Target, a carrier domain-containing protein from Actinomycetota (possibly a single domain of it): MTDQDKTLAVITQFLTRADKSTDDVSPTTGLYGDGLELDSLEAAELSAMLEDEFGNDPFSSGDELPQTVGDILAFYEVAAPA

Starting design, a 70-residue minibinder: SPEARLLLRVLAKALRFLPERGGPAVPERRYRRVQRRLRVARRAPDLRVLESIKREYERALAIAMRRASQ

Backbone model:
């Protein structure tokens, strides 16, 4: 299972627990507002789930607060810089 | 319990994240009470107490989000 697959699995598990649709999950899906509509508690729940899986998470450890699902995926994909 | 430790972490993270979001303000009185209750609960985490704190914070968030959508 790739890190991307693991990350998506955590996000999907979180959405299922929160009774949110998992059908609209893509890298461009926004975490707040018109996207998943996460509030600070929901974002914290996702943060904790990601931290349990990976030992860190972009909400607590990143330089920027993630705005989309893609931002979360990018945080865990340690891609070589161009 | 594992569930109580998780919920404690979640609530602590939520309180920390609120200012960085730039989102709608949670009512100050509710925020401070949740903060105090969480501080006490940290010393002896109890799932029932933490779930009560979570529900209180959820109510505060609902107020804040409704105000933001006006």
């Amino acid at each position: 299972m790739t890190d991307q697959d693991k990350t998506l699995a955590v996000i999907t598990q979180f959405l299922t627990r929160a009774d949110k649709s998992t059908d609209d999950v893509s890298p461009t899906t926004g975490l707040y507002g018109d996207g998943l509509e996460l509030d600070s508690l929901e974002a914290a729940e996702l943060s904790a789930m990601l931290e349990d899986e990976f030992g860190n998470d972009p909400f607590s450890s990143g330089d920027e607060l993630p705005q989309t699902v893609g931002d979360i995926l990018a945080f865990y994909e340690v891609a070589a810089p161009a | 319990s594992p569930e109580a430790r998780l919920l404690l972490r979640v609530l602590a993270k939520a309180l920390r994240f609120l200012p960085e979001r730039g989102g709608p303000a949670v009512p100050e009185r509710r925020y401070r009470r949740v903060q105090r209750r969480l501080r006490v609960a940290r010393r002896a985490p109890d799932l029932r107490v933490l779930e009560s704190i979570k529900r209180e914070y959820e109510r505060a968030l609902a107020i804040a989000m409704r105000r933001a959508s006006q």

Every structure and binding outcome here was computed, and nothing was measured.

The target site had a largely nonpolar center, formed by Leu41, Ala43, Ala44, Ala48 and Phe59, with Tyr32 and Leu65 alongside. Target Ser40, Ser47 and Ser60 offered hydrogen bonds, and Asp39, Glu45, Glu51, Asp52 and Asp57 supplied negative charge. The binder laid helix 1 across this surface, while helix 3 met the stretch around target Leu41. Below, residues belong to the binder unless assigned to the target.

## Trial 1

Carrying Arg9→Lys/Leu61→Glu, the binder was predicted to attach about as firmly as the start, which remained the running best. On helix 1, Lys9 kept the salt bridges to target Glu51 and Asp52 but lost arginine's hydrogen bond to the backbone of target Ala48. On helix 3, Leu61 had rested against target Asp39. Glu61 put a like charge there while hydrogen bonding to target Ser40, so gains and costs may have canceled.

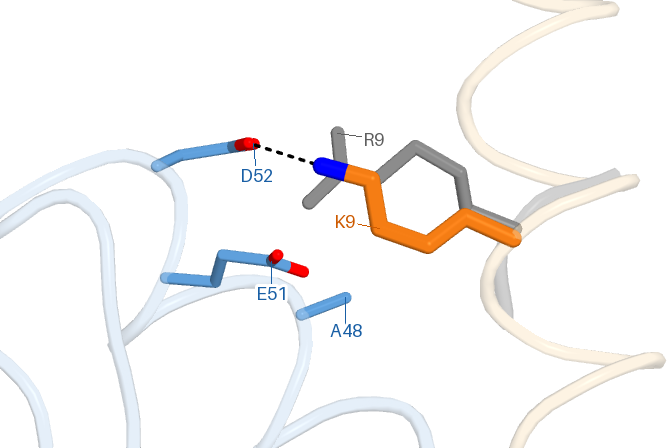
Arg9→Lys beside target Ala48, Glu51 and Asp52, with the old side chain gray, the new one orange and target residues blue. Throughout, dashed lines are the polar contacts of just the one model drawn; the text follows the consensus of the predictions, so the two can differ.

## Trial 2

For the Ala14→Tyr/Phe17→His variant, predicted binding strength shrank sharply. Ala14 had sat against target Leu41, and Phe17 against target Ala44, Ser47 and Phe59. The variant could not be placed reliably on the target, leaving no new contacts to read. Crowding at 14 and added polarity at 17 were both plausible causes.

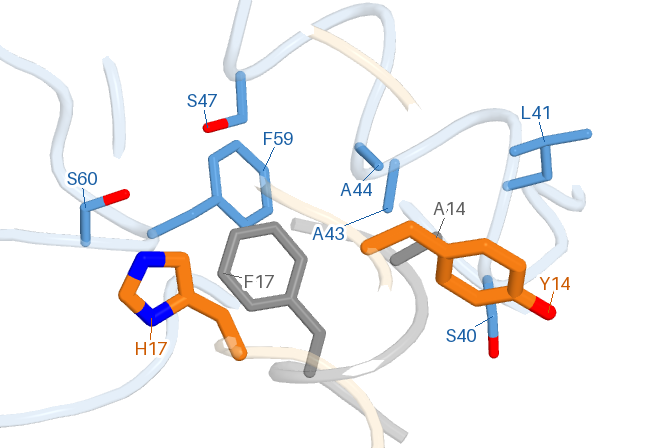
Ala14→Tyr/Phe17→His with target Leu41, Ala44, Ser47 and Phe59.

## Trial 3

Leu61→Lys left predicted affinity about as it was, and the swap was not kept. Packing against target Asp39 gave way to a salt bridge with it. Such a pair may gain little overall, since both charges must give up some contact with water.

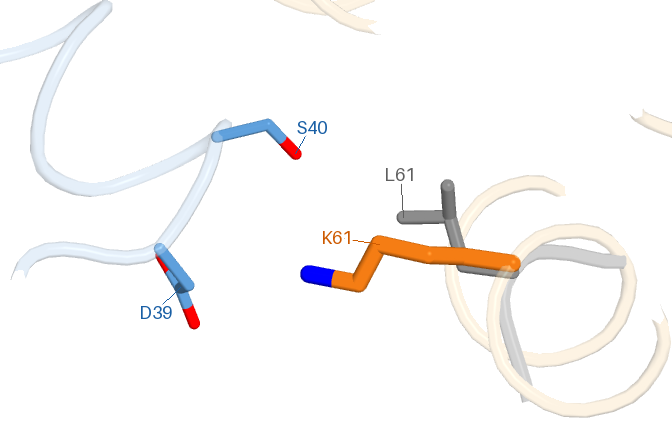
Leu61→Lys near target Asp39 and Ser40, with the old binder laid onto the new pose.

## Trial 4

With Arg21→Met, computed affinity went up by a large margin, and the variant became the running best. On helix 1, Arg21 had lain against target Tyr32, Ser40 and Leu65, whereas Met21 met target Tyr32, Asp39, Ser40 and Ala43. A flexible, uncharged chain probably suited this partly nonpolar patch better. Nearby, Phe17 and Glu20 gained contact with target Leu65, and Arg16 with target Ser60, although Arg9 lost its hydrogen bond to the target backbone.

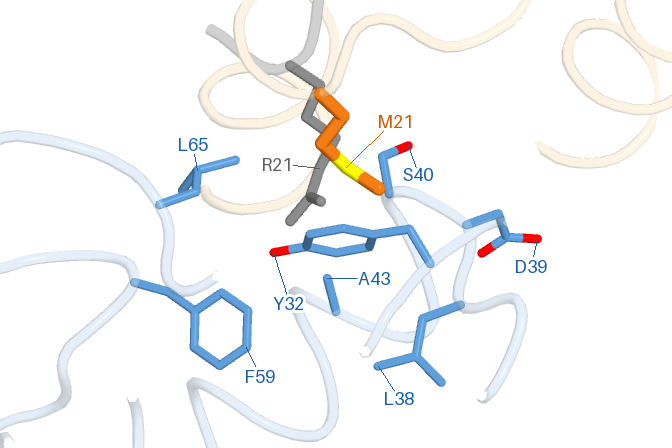
Arg21→Met among target Tyr32, Asp39, Ser40, Ala43 and Leu65.

## Trial 5

Carrying Phe17→Leu, the binder was expected to hold about as firmly as the running best, which stayed in place. Leu17 still covered target Ala43, Ala44 and Phe59 but fell short of target Ser47 and Leu65, and Arg16 left target Ser60. The aromatic ring appeared dispensable as long as a hydrophobic side chain covered the center.

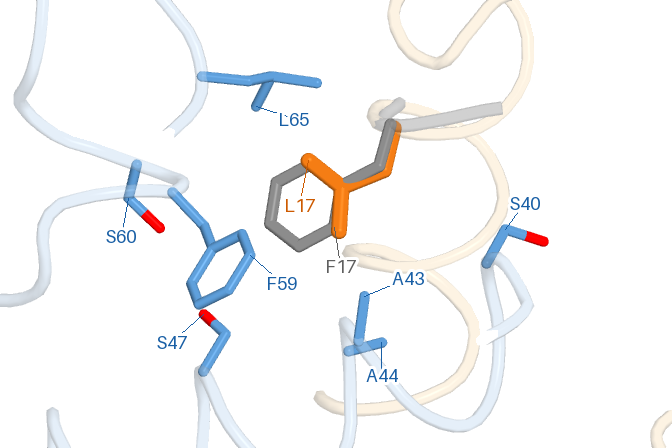
Phe17→Leu with target Ala43, Ala44, Ser47, Phe59 and Leu65.

## Trial 6

For Leu6→Asn/Phe17→Arg, modelled binding strength fell steeply. Position 6 only grazed target Ala48, before and after. Arg17 replaced phenylalanine's broad packing with a hydrogen bond to the backbone of target Phe59, while Arg16, Leu18 and Glu20 lost their packing contacts. A charge over the nonpolar center seemed the likelier cause, though the swaps were not separated.

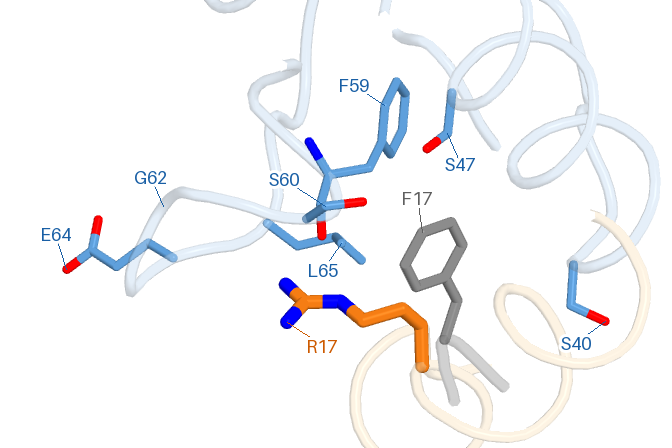
Phe17→Arg with target Ser47, Phe59, Ser60 and Leu65.

## Trial 7

Leu6→Arg/Gly22→Tyr improved predicted affinity, and both swaps entered the running best. Where Leu6 had hardly reached the target, Arg6 formed salt bridges with target Glu45 and Asp52, despite lying near target Arg17. Farther along helix 1, Tyr22 brushed target Asp39 and Ser40, where glycine had made no lasting contact. Arg16, Leu18 and Glu20 lost packing contacts. The new charge pairs may have outweighed those losses, but neither swap was tried alone.

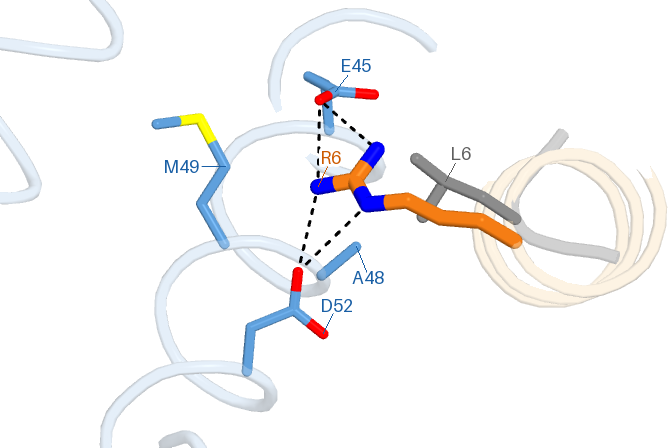
Leu6→Arg with target Glu45, Ala48, Met49 and Asp52.

## Trial 8

With Phe17→Leu/Glu20→Ile, computed affinity went up, giving a new running best. Leu17 lay against target Ala43, Ala44 and Leu65, giving up target Ser47 and Phe59. Ile20 settled onto target Leu65, which glutamate had only skimmed, and Tyr22 gained a hydrogen bond to the backbone of target Ser40. Phe17→Leu alone had been neutral in trial 5, which pointed toward the nonpolar contact at 20, although that comparison came from a different background.

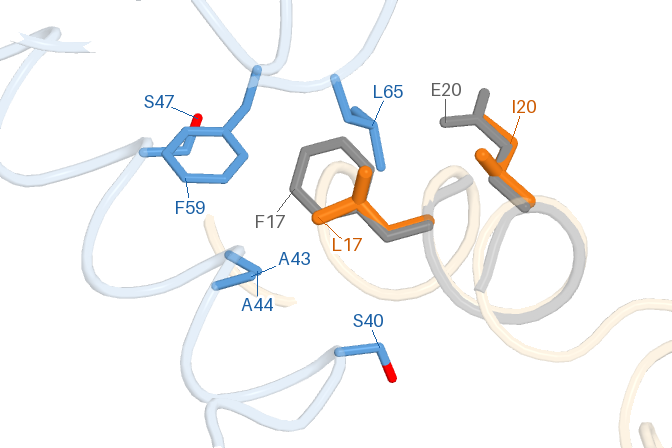
Phe17→Leu/Glu20→Ile with target Ala43, Ala44, Phe59 and Leu65.

## Trial 9

Carrying Arg6→Leu/Met21→Leu, the binder was predicted to attach less firmly. Leu6 gave up the salt bridge to target Asp52 and found no stable partner. Leu21 kept target Tyr32 and Ser40 but lost target Asp39, and the hydrogen bond from Tyr22 disappeared. The missing charge, a poorer fit of branched leucine, or both could have been responsible.

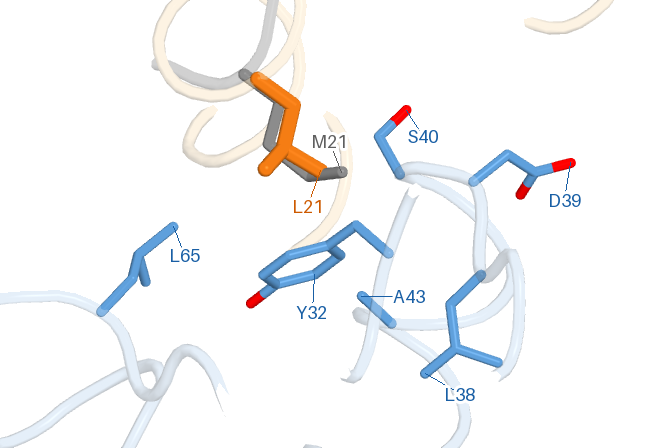
Met21→Leu with target Tyr32, Asp39 and Ser40.

## Trial 10

For the Lys13→Arg variant, predicted binding strength shrank. In the middle of helix 1, Lys13 had paired with target Glu51 and Asp57 and hydrogen bonded to target Ser47 and Ser60. Arg13 kept the salt bridges and still bonded to target Ser47, but no longer to target Ser60. Arg9 also lost its bond to the backbone of target Ala48. Lysine's compact charged tip apparently fitted this polar cluster better than a broad guanidinium group.

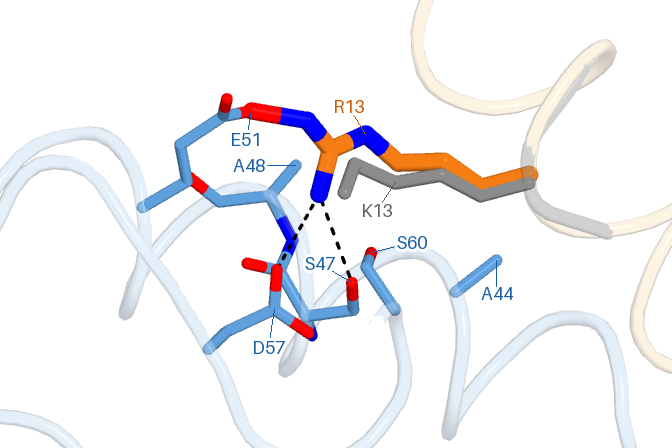
Lys13→Arg with target Ser47, Glu51, Asp57 and Ser60.

## Trial 11

Ala14→Tyr/Lys54→Tyr greatly weakened predicted affinity. Ala14 had been in contact with target Leu41, which Lys54 on helix 3 only grazed. No trustworthy model of the complex emerged, so contacts could not explain the result. Tyr14 was shared with trial 2, suggesting too little room for a ring, though it had a companion swap each time.

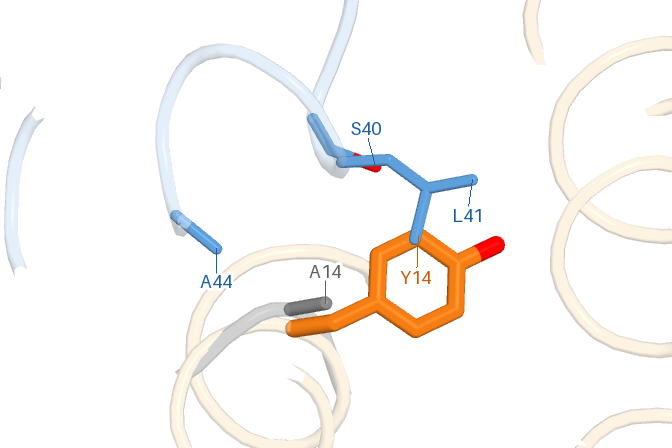
Ala14→Tyr with target Ser40, Leu41 and Ala44.

## Trial 12

With Lys13→Glu/Glu58→Ile, computed affinity went far down. Glu13 still touched target Ala44 but lost lysine's salt bridges and hydrogen bonds, and it brought a negative charge close to target Asp57. Arg9 lost its backbone bond, and Leu17 parted from target Leu65. On helix 3, Ile58 met target Leu41 as glutamate had, making the charge reversal the more probable cause.

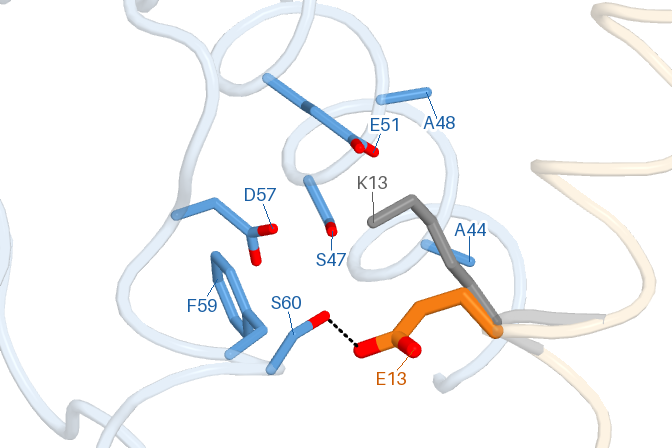
Lys13→Glu with target Ala44, Ser47, Glu51, Asp57 and Ser60.

## Trial 13

Carrying Leu17→Asp/Glu51→Gln, the binder was expected to attach far less firmly. Asp17 lost target Ala43 and Ala44 and scarcely reached target Leu65. Tyr22 lost its hydrogen bond, and the binder's Met65 came away from target Asp39. Binder position 51, on helix 3, had no consistent target contact in either form, so the loss probably came from a short, charged side chain facing nonpolar surface.

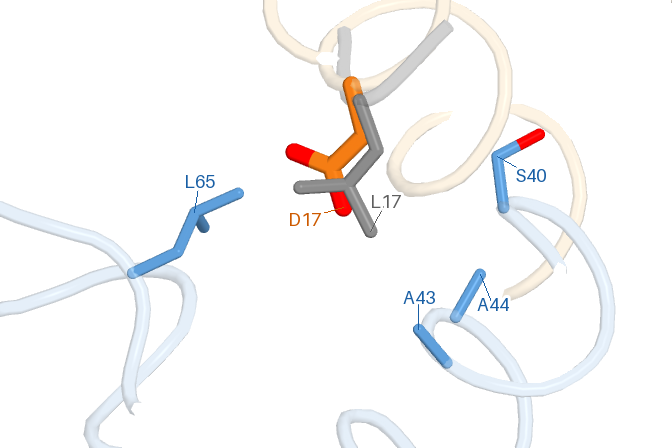
Leu17→Asp with target Ser40, Ala43, Ala44 and Leu65.

## Trial 14

For Val10→Arg/Met65→Tyr, modelled binding strength declined. Val10 had fitted against target Ala44 and Glu45; Arg10 left the former and made a salt bridge with the latter. On helix 3, Tyr65 lost methionine's contact with target Asp39. Arg6 also lost its bridge to target Asp52, and Arg9 its backbone bond. The added charge pair seemingly did not repay these losses.

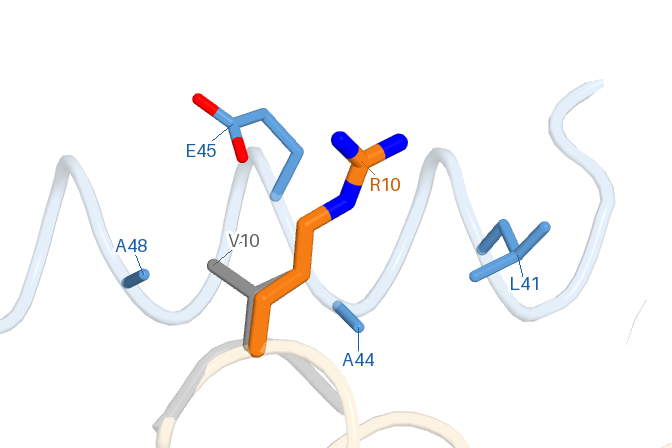
Val10→Arg with target Leu41, Ala44, Glu45 and Ala48.

## Trial 15

Arg16→Tyr/Leu17→His severely weakened predicted affinity. Arg16 had hydrogen bonded to the backbone of target Phe59, whereas Tyr16 made no lasting contact. His17 kept target Ala43 and Ala44 and traded target Leu65 for target Ser40 and Phe59, while Tyr22 lost its hydrogen bond. Since histidine still packed, the cost may have lain in burying its polar ring, in losing Arg16, or in both.

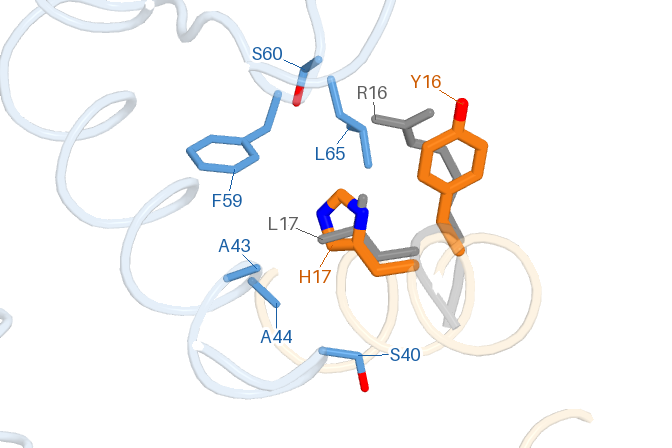
Arg16→Tyr/Leu17→His with target Ser40, Ala43, Ala44, Phe59 and Ser60.

## Trial 16

With Leu11→Asp, computed affinity went down. Leu11 had only brushed target Leu41, and Asp11 made no stable contact, yet neighboring Val10 lost its hold on target Ala44 and Glu45. The effect was perhaps indirect, as aspartate is a poor helix former and added negative charge near an acidic target.

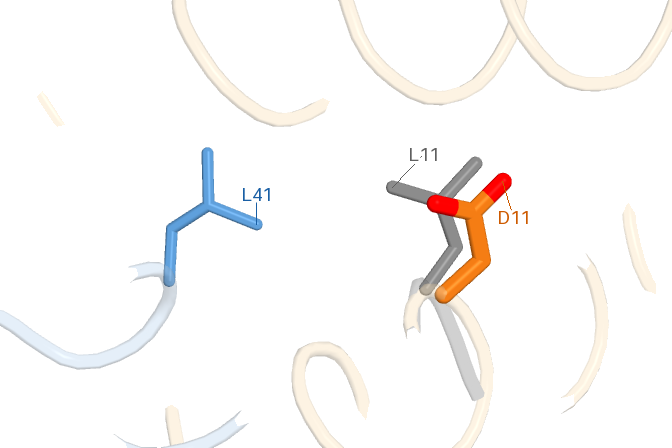
Leu11→Asp beside target Leu41.

## Trial 17

Carrying Glu58→Val, the binder was predicted to attach with roughly equal firmness, and the running best was unchanged. Glu58 had leaned on target Leu41, which the shorter valine hardly reached. That helix 3 contact appeared to contribute little.

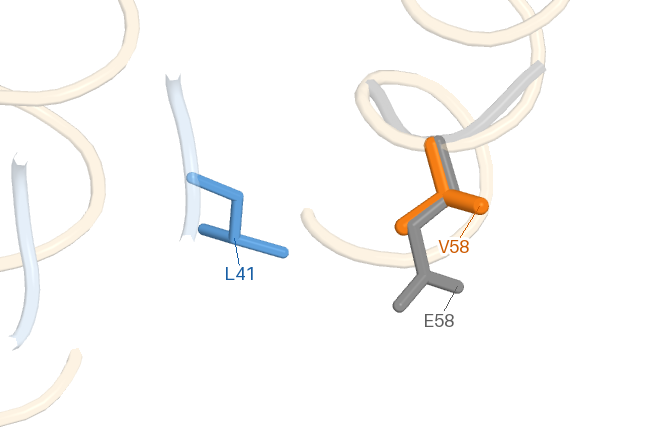
Glu58→Val beside target Leu41.

## The overall best

The trial 8 design was the overall best: SPEARRLLRVLAKALRLLPIMYGPAVPERRYRRVQRRLRVARRAPDLRVLESIKREYERALAIAMRRASQ

It carried Leu6→Arg/Phe17→Leu/Glu20→Ile/Arg21→Met/Gly22→Tyr. Its predicted binding was far better than that of the start, and its interface was modelled with confidence.

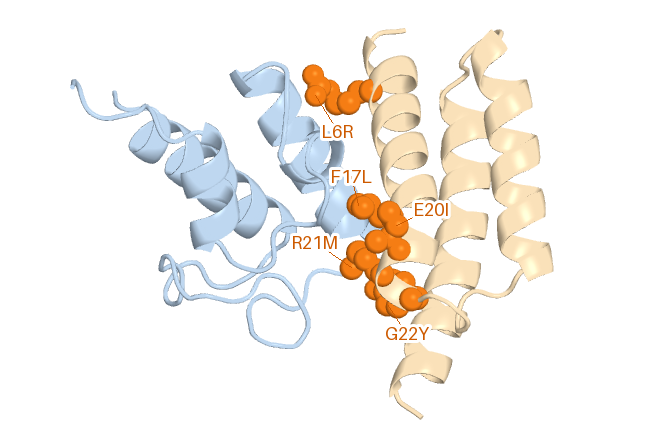
The final complex, with the target pale blue, the binder pale orange and side chains that differ from the start as orange spheres.

## What the target wants

The predictions favored a helix 1 that met the target's acids with positive charge and its center with nonpolar side chains. Arg6 and Arg9 paired with target Asp52, and Arg9 also with target Glu51. At 13, lysine was preferred even to arginine for reaching target Glu51, Asp57, Ser47 and Ser60. The nonpolar face used compact Val10 and Ala14, leucine or phenylalanine at 17, Ile20 against target Leu65, and Met21 by target Tyr32, the clearest gain from a single swap. Arg16 and Tyr22 added hydrogen bonds to the target backbone. On helix 3, Tyr57, which was never varied, and Met65 supported the interface, while 58 and 61 tolerated change.

The predictions disfavored aspartate at 11 and, on the evidence of paired swaps, a bulky ring at 14, an acid at 13, arginine at 10, and polar or charged side chains at 17.